Engineer: The target is EthD, an ethyl tert-butyl ether degradation protein from Pseudomonadota. Its site spans helices, strands and loops, and the binder is an antibody Fv.

Target: MHCLTVLYPPPDDPARFKDYYVKIHVPLAKQLPGLGSCAYGFPAPLGPGDAPFCVFTALFDSAEAMGQALQSEIGAKVAADVPNYSPKGAQLMHYAVEG

Starting design: VH: QVQLVQSGAEVKKPGSSVKVSCKASGGTLINHVVGWVRQAPGQGLEWVGSVEVLYGITNYARKFQGRVTITADKSSNIAYMELTSLRFEDTAVYYCARLEFSFNYDGYGSDRLYILVWGQGTTVTVSS VL: QSALTQPPSASGSPGQSVTISCTGTYNKTERYDPDSWYQQHAGKVPKLMIFEVSKRPSGVPDRFSGSKSGNTASLTVSGLQAEDEADYYCSSDNLFIPYLVFGGGTKLTVL

Co-folded model of the target and the binder:
Amino acid sequence: MHCLTVLYPPPDDPARFKDYYVKIHVPLAKQLPGLGSCAYGFPAPLGPGDAPFCVFTALFDSAEAMGQALQSEIGAKVAADVPNYSPKGAQLMHYAVEG
Amino acid sequence: QVQLVQSGAEVKKPGSSVKVSCKASGGTLINHVVGWVRQAPGQGLEWVGSVEVLYGITNYARKFQGRVTITADKSSNIAYMELTSLRFEDTAVYYCARLEFSFNYDGYGSDRLYILVWGQGTTVTVSS
Amino acid sequence: QSALTQPPSASGSPGQSVTISCTGTYNKTERYDPDSWYQQHAGKVPKLMIFEVSKRPSGVPDRFSGSKSGNTASLTVSGLQAEDEADYYCSSDNLFIPYLVFGGGTKLTVL
Repeated sequence: MHCLTVLYPPPDDPARFKDYYVKIHVPLAKQLPGLGSCAYGFPAPLGPGDAPFCVFTALFDSAEAMGQALQSEIGAKVAADVPNYSPKGAQLMHYAVEG
Repeated sequence: QVQLVQSGAEVKKPGSSVKVSCKASGGTLINHVVGWVRQAPGQGLEWVGSVEVLYGITNYARKFQGRVTITADKSSNIAYMELTSLRFEDTAVYYCARLEFSFNYDGYGSDRLYILVWGQGTTVTVSS
Repeated sequence: QSALTQPPSASGSPGQSVTISCTGTYNKTERYDPDSWYQQHAGKVPKLMIFEVSKRPSGVPDRFSGSKSGNTASLTVSGLQAEDEADYYCSSDNLFIPYLVFGGGTKLTVL
């Protein structure tokens, strides 16, 4: 199992971000080839540090499967769509699921 | 400071293959992406592809898909680029690079990729 | 066509300022947002001059500056010196994959 995680910075217009992300972006992202389960949320900080505005997680069978998905035609469309709702960008990371 | 040292110049015939090595010293490759950039004589910089060393994830420019294989040996701190079915147009200097991420952990903005450390370049000449 | 478009040449006299532009392609499947600049003297390895639009690595003079408006990044070289004569390349990454693209390069001539 391999996990992709995307963190989004606070947008200038949170309501617009949420509306576009939920209605437009997430349905596109769910078309990623080889995508297993995925989820997203809008964190609140638990401690004194800042939290990202939005977190997306997705599971793939392997690092190779994730790489192929991100390099696919759908992957390219998902990447190109990010500036439409998050002009400040996104932070991406991935890891092998342990434990 | 990290230094990248590449293997020596190669002269190859059309249709053959070349494998260029890139060894890091003064730092490691394991938590980094190694990229390859080429420059034909009198031409600009052209991206070939990369490998994310820890997980072996590769990304190849469309132009090279099917002819290039980029690998890394985590234990020896060496990355490799192999280009097959060589053509005259593949005559170029091939650079390896350790990609850096401009990581802003506190800001959650986009990570951007850039090259701070380049190898010295390996001249590959394809001639009959 | 290049994903990043630069003018093929630029020039200025010593002590003047020159600005080199770099415009990224934007469509439904490709979105290139240039943010880095490399200097290359003839026969030399490229050198990073600007990253994250406007940041300079250690050792790069402050007369090199970067800015961005929309999909267009700009490199400005002020107080031109003869040693600034070189080729300059902008670059952009792809958000999801560790992949760089380069502009076609701009040959800067100091008159």

Analyst: All structures and binding effects here come from computational prediction, not experiment. Numbering is sequential along each chain. HC and LC mark the antibody's heavy and light chains, and unmarked residues are the target's.

Initially, LC Leu95, LC Phe96 and LC Ile97 cover a hydrophobic patch including Leu70, Val82 and Leu92. LC Arg31 hydrogen-bonds to Ala80 and Asn84, while HC Glu52 and HC Tyr55 meet the strand around His94.

Engineer: Is the variant with HC Glu52Pro, Thr58Ser and Ser110Val predicted to bind worse than the start?

Analyst: Yes, far worse, so the start remains the baseline. The original residues hydrogen-bond to His94, Gln71 and the Ala90 backbone, respectively. Proline and valine lack hydrogen-bonding side chains, which may matter, but the variant cannot be placed reliably.

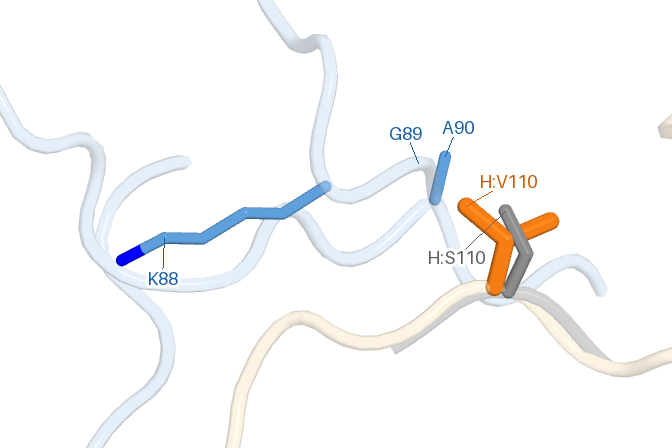
HC Ser110Val is overlaid on the earlier pose, with the old side chain gray, the new orange, and target Lys88, Gly89 and Ala90 blue. Here and below, any dashes link polar atoms that lie close in one sampled model; the text follows the consensus of the predictions, so the two can differ.

Engineer: Does the variant with HC Glu52Arg and Tyr108Phe retain less predicted affinity than the baseline?

Analyst: Yes, far less, and it is dropped. In the baseline, HC Tyr108 has no stable contact and HC Glu52 bonds to His94. Arginine reverses that charge and adds length, a plausible cause, though no dependable binding geometry emerges.

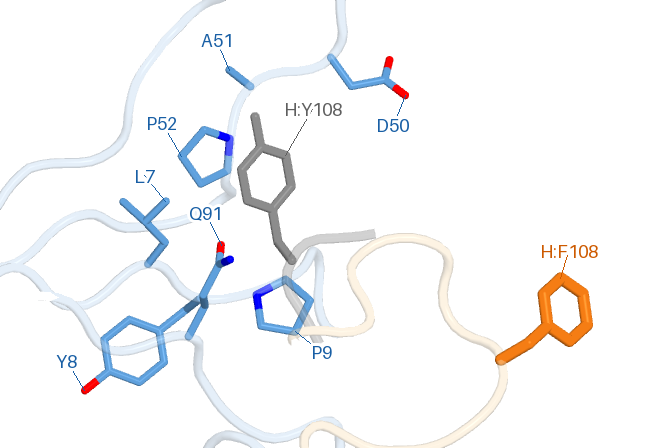
HC Tyr108Phe is overlaid on the earlier pose near target Leu7, Pro9 and Pro52.

Engineer: What is the predicted consequence of HC Tyr105His and Tyr108Phe with LC Lys28Asp?

Analyst: Improvement. This becomes the baseline. HC Phe108, in CDR-H3, now nestles against Leu7, Tyr8, Pro9, Ala51 and Pro52 and bonds backbone to backbone with Gln91. HC Ser110 gains a similar bond with Lys88. HC His105 loses a faint Gln91 contact, and LC Asp28 stays peripheral.

Shedding the hydroxyl may suit that largely nonpolar patch, though no mutation is isolated. It also points to HC Glu52Arg as the previous variant's problem.

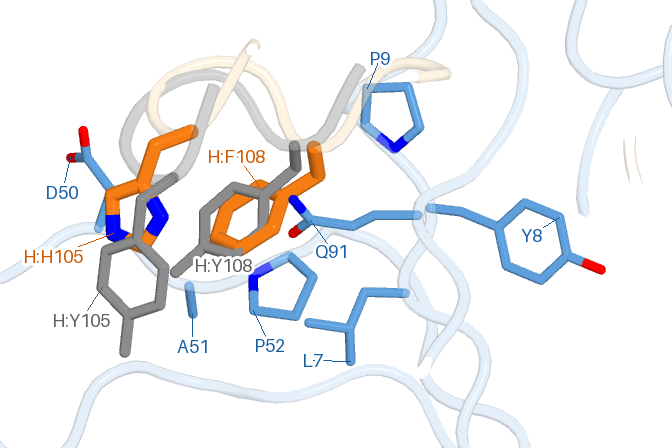
HC Tyr108Phe and Tyr105His appear with target Leu7, Pro9, Pro52 and Gln91.

Engineer: Judge HC Tyr55Leu and Ser110Tyr with LC Phe96Tyr: does modelled binding drop?

Analyst: Yes, sharply, and the baseline stands. With no trustworthy pose, the reasons are inferences. Leucine cannot reproduce HC Tyr55's hydrogen bond to the Ala96 backbone, HC Tyr110 adds bulk beside Ala90, and LC Tyr96 brings a hydroxyl to the greasy patch around Leu70, Val82 and Leu92.

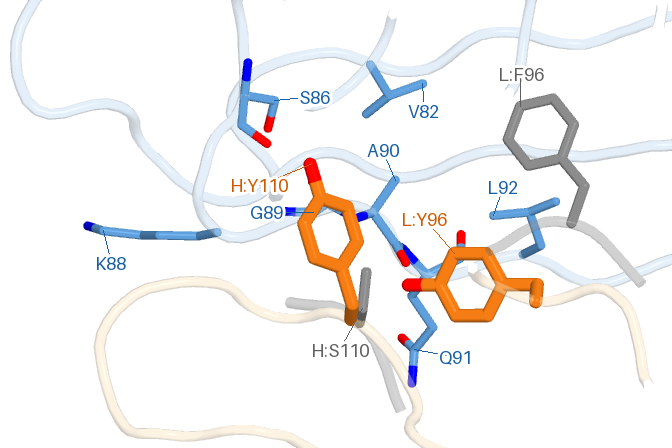
LC Phe96Tyr and HC Ser110Tyr are overlaid on the earlier pose near target Val82, Lys88 and Leu92.

Engineer: Is the variant with HC Ile57Gln and LC Thr29Gly a stronger or weaker binder?

Analyst: Much weaker, by prediction, so neither is kept. In the baseline, HC Ile57 rests on Ala63 and LC Thr29 on Lys77. The variant's placement is uncertain, but making one contact polar and deleting the other side chain could undermine both.

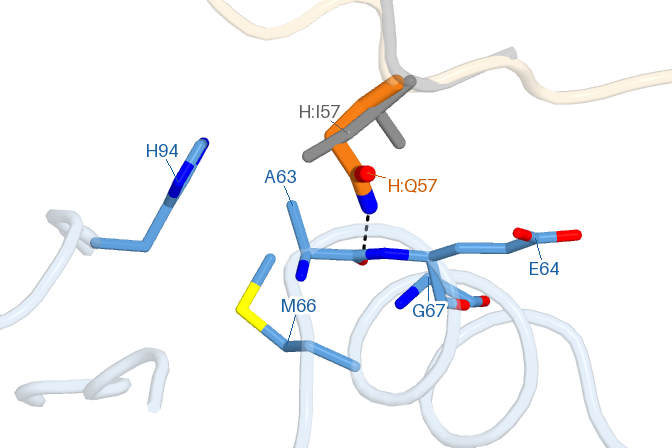
HC Ile57Gln appears with target Ala63, Glu64 and Met66.

Engineer: Is the variant with HC Gly107Ser, HC Ser110Pro and LC Thr29Ser worse at binding?

Analyst: No, it is predicted to be comparable, and the baseline stays. HC Pro110 trades hydrogen bonds to Lys88 and Ala90 for packing against Gly89. HC Ser107 grazes Pro9, and LC Ser29 has a looser hold on Lys77. Proline's packing or rigidity may offset the lost bonds.

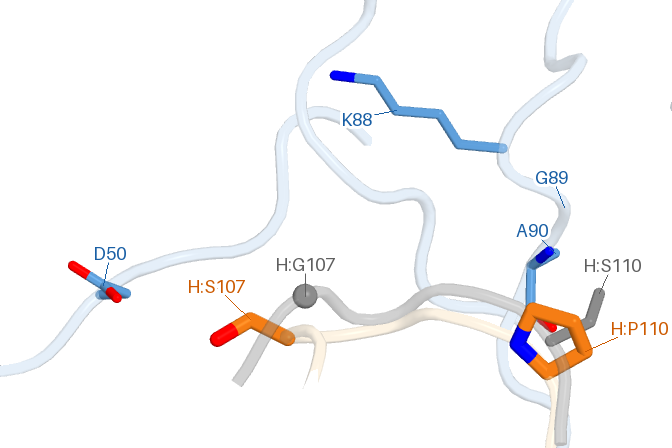
HC Ser110Pro and Gly107Ser appear with target Asp50, Lys88, Gly89 and Ala90.

Engineer: Does HC Asn59Ser with LC Leu95Tyr retain less affinity?

Analyst: No, computed affinity is about the same, and the baseline is unchanged. HC Ser59 gives up asparagine's hydrogen bond to Gln71, while LC Tyr95 leaves Val82 and only brushes Leu92. Neither original contact seems essential.

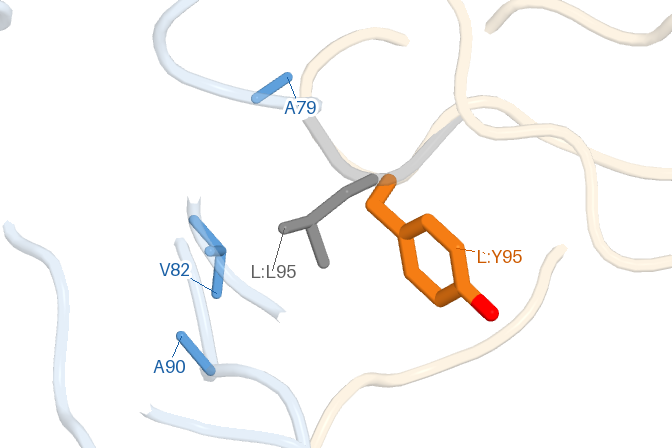
LC Leu95Tyr appears with target Ala79, Val82 and Ala90.

Engineer: Give me a verdict on the expected effect of LC Asp28Pro and Glu30Asp on binding.

Analyst: Decline. Both are discarded. Before and after, these CDR-L1 positions only skim the helix bearing Ala76, Lys77 and Ala80, so the contacts don't explain it.

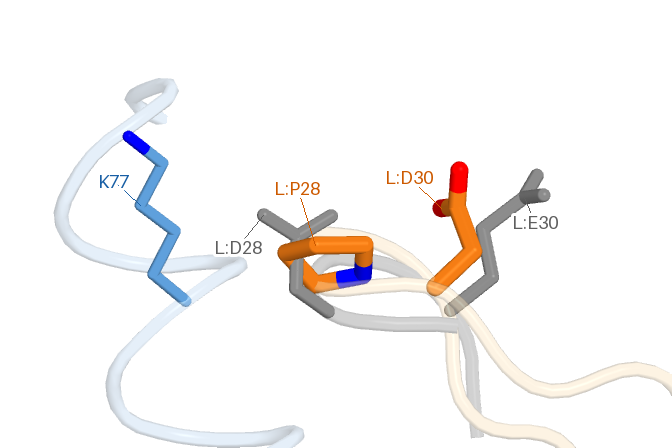
LC Asp28Pro and Glu30Asp appear with target Lys77.

Engineer: Judge HC Ser110Gly with Asp111Phe: does predicted binding drop?

Analyst: Yes, it drops, so the baseline holds. HC Gly110 loses the bonds to Lys88 and Ala90, and HC Phe111 merely swaps a glancing contact with Gln91 for one with Ala90. HC Tyr55 does gain packing on Ala96. Unlike proline, glycine may loosen the loop while offering nothing in return.

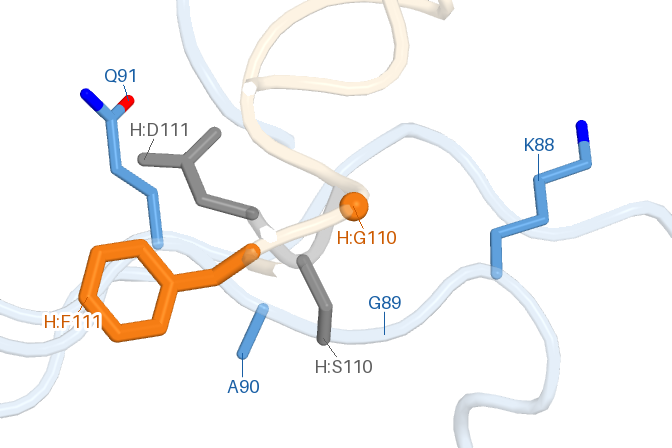
HC Ser110Gly and Asp111Phe appear with target Lys88 through Gln91.

Engineer: Is the variant with HC Ile57Leu and LC Asp93His a stronger or weaker binder?

Analyst: Stronger in the prediction, and it becomes the baseline. HC Leu57 sits against Ala63 as isoleucine does, and LC position 93 has no lasting contact either way. Elsewhere, HC Tyr55 gains packing on Tyr95 and Ala96, and HC Phe103 on Gln91, while HC Asn59 stops packing against Gln71. The benefit may be indirect, and could come from either mutation.

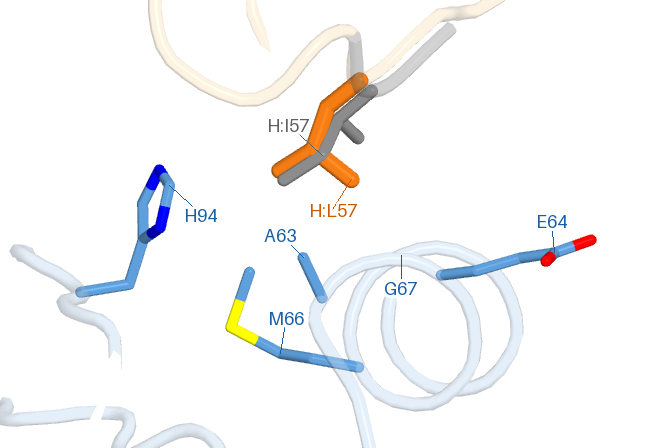
HC Ile57Leu appears with target Ala63, Met66 and His94.

Engineer: Is the variant with HC Tyr55Leu, LC Arg31Ile and LC Asn94Leu worse at binding?

Analyst: Yes, it is modelled as far worse and set aside. No reliable complex emerges. In the baseline, HC Tyr55 bonds to Ala96, LC Arg31 bonds to Ala80 and Asn84, and LC Asn94 hardly reaches Ala79. Aliphatic side chains cannot supply those hydrogen bonds, which probably contributes.

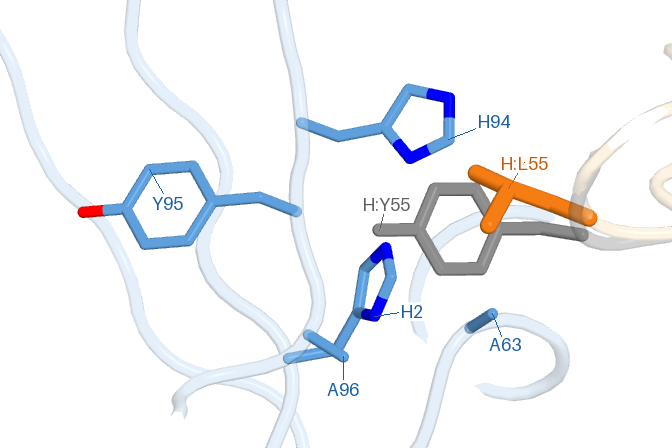
HC Tyr55Leu is overlaid on the earlier pose near target His2, His94, Tyr95 and Ala96.

Engineer: Does HC Ser110Lys with LC Ile97Lys retain less predicted affinity?

Analyst: Yes, less, so neither carries forward. HC Lys110 lies against Lys88 without serine's hydrogen bonds. LC Lys97 keeps Gln71 but loses Leu70, while HC Asn59 regains its Gln71 packing. Pairing like charges could be costly, as could putting a charge beside the hydrophobic patch.

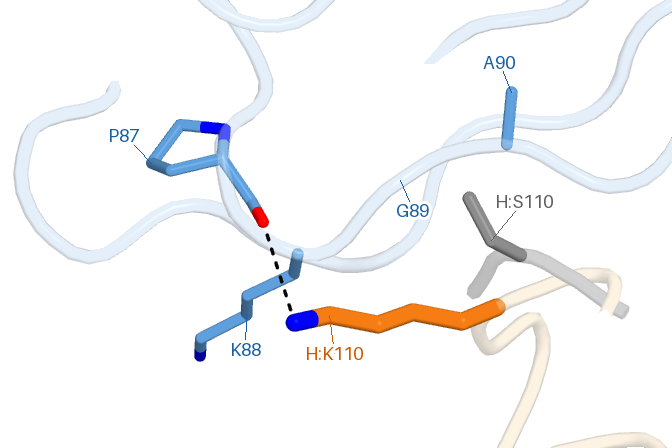
HC Ser110Lys appears with target Pro87 through Ala90.

Engineer: Sum up the computed binding effect of HC Phe103Gly and Asp111Asn.

Analyst: Improvement. Both join the baseline. HC Phe103's packing on Gln91 disappears, as do HC Asp111's faint contacts with Ala90 and Gln91, and neither replacement steadily engages the target. The contacts don't account for the gain, though CDR-H3 might settle more easily with less bulk or charge.

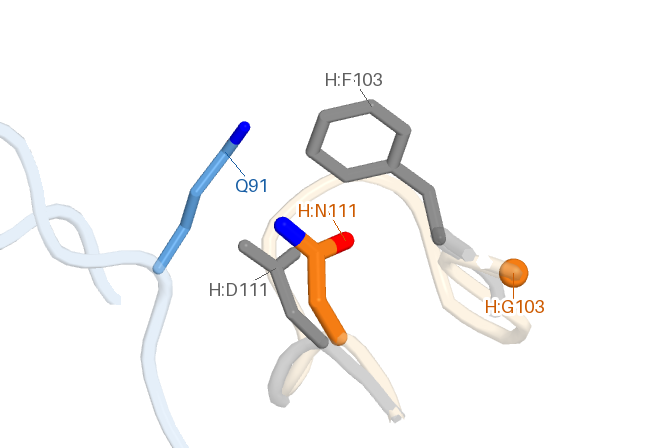
HC Asp111Asn and Phe103Gly appear with target Gln91.

Engineer: Judge HC Tyr55Ile with Ser110Tyr: does binding drop?

Analyst: Yes, it is predicted to drop, and the baseline remains. HC Ile55 loses tyrosine's Ala96 bond and its packing across His2, His94 and Tyr95, and HC Leu57 comes off Ala63. HC Tyr110 keeps the Lys88 backbone bond and leans on Lys88 and Gly89, but loses the Ala90 bond. New packing by HC Phe108 on Tyr8 and LC Leu95 on Leu92 apparently cannot compensate.

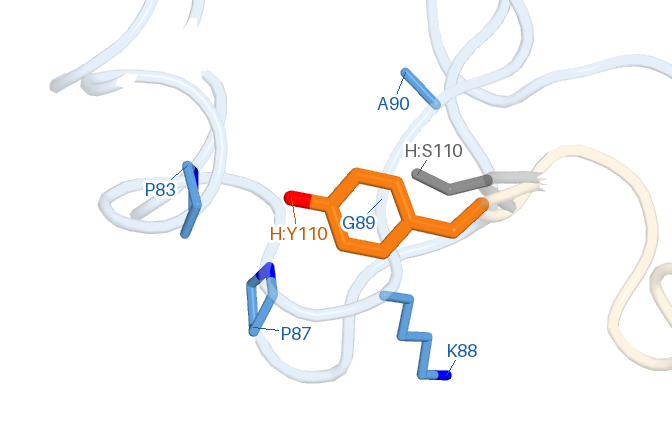
HC Ser110Tyr appears with target Pro83, Lys88, Gly89 and Ala90.

Engineer: Is the variant with HC Tyr55Gln, HC Phe108Ile and LC Thr29Met stronger or weaker?

Analyst: Weaker in predicted binding, so it is not adopted. HC Gln55 keeps only His94. HC Ile108 still occupies its patch but loses the Gln91 backbone bond, and HC Ser110's bonds go too. These losses seem to outweigh LC Met29's added reach to Glu73 and Ala76 and HC Asn59's renewed packing on Gln71.

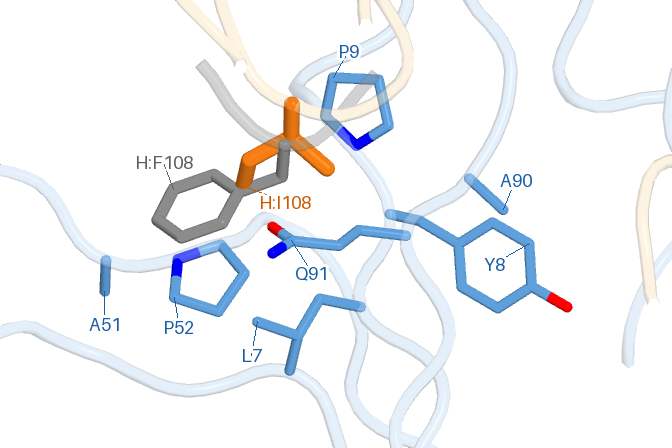
HC Phe108Ile appears with target Leu7, Tyr8, Pro9, Pro52 and Gln91.

Engineer: Which design is best overall?

Analyst: The one carrying HC Ile57Leu, Phe103Gly, Tyr105His, Tyr108Phe and Asp111Asn, with LC Lys28Asp and Asp93His. It is predicted to bind far better than the start, with moderate confidence in the interface.

Its sequence: VH: QVQLVQSGAEVKKPGSSVKVSCKASGGTLINHVVGWVRQAPGQGLEWVGSVEVLYGLTNYARKFQGRVTITADKSSNIAYMELTSLRFEDTAVYYCARLEFSGNHDGFGSNRLYILVWGQGTTVTVSS VL: QSALTQPPSASGSPGQSVTISCTGTYNDTERYDPDSWYQQHAGKVPKLMIFEVSKRPSGVPDRFSGSKSGNTASLTVSGLQAEDEADYYCSSHNLFIPYLVFGGGTKLTVL

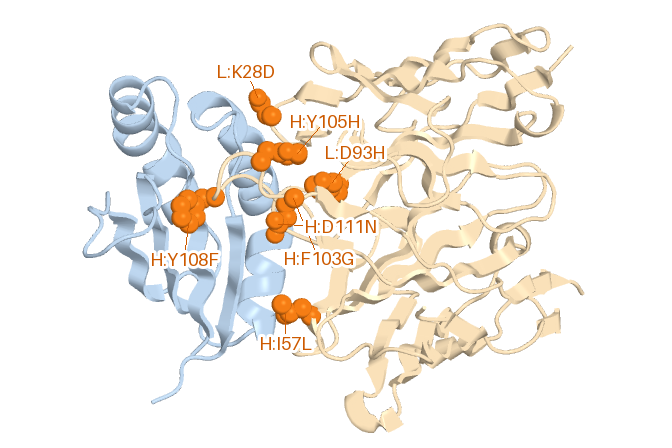
The whole complex shows the target in pale blue, the binder in pale orange and the mutated side chains as orange spheres.

Engineer: What does this target want from a binder?

Analyst: The predictions favor phenylalanines on its nonpolar patches: HC Phe108 against Leu7, Pro9 and Pro52, and LC Phe96 against Leu70, Val78, Val82 and Leu92. They also favor aliphatic HC Leu57 and LC Ile97, and the hydrogen-bonding aromatic HC Tyr55 along His94 to Ala96. Polar support comes from HC Glu52 at His94, LC Arg31 at Asn84, and small HC Ser110 at Lys88 and Ala90, where proline also appears tolerated.

They disfavor replacing HC Glu52 or HC Tyr55, adding polarity at the hydrophobic contacts, and putting glycine, valine, lysine or tyrosine at HC position 110. Every variant combines mutations, so each of these preferences is an inference.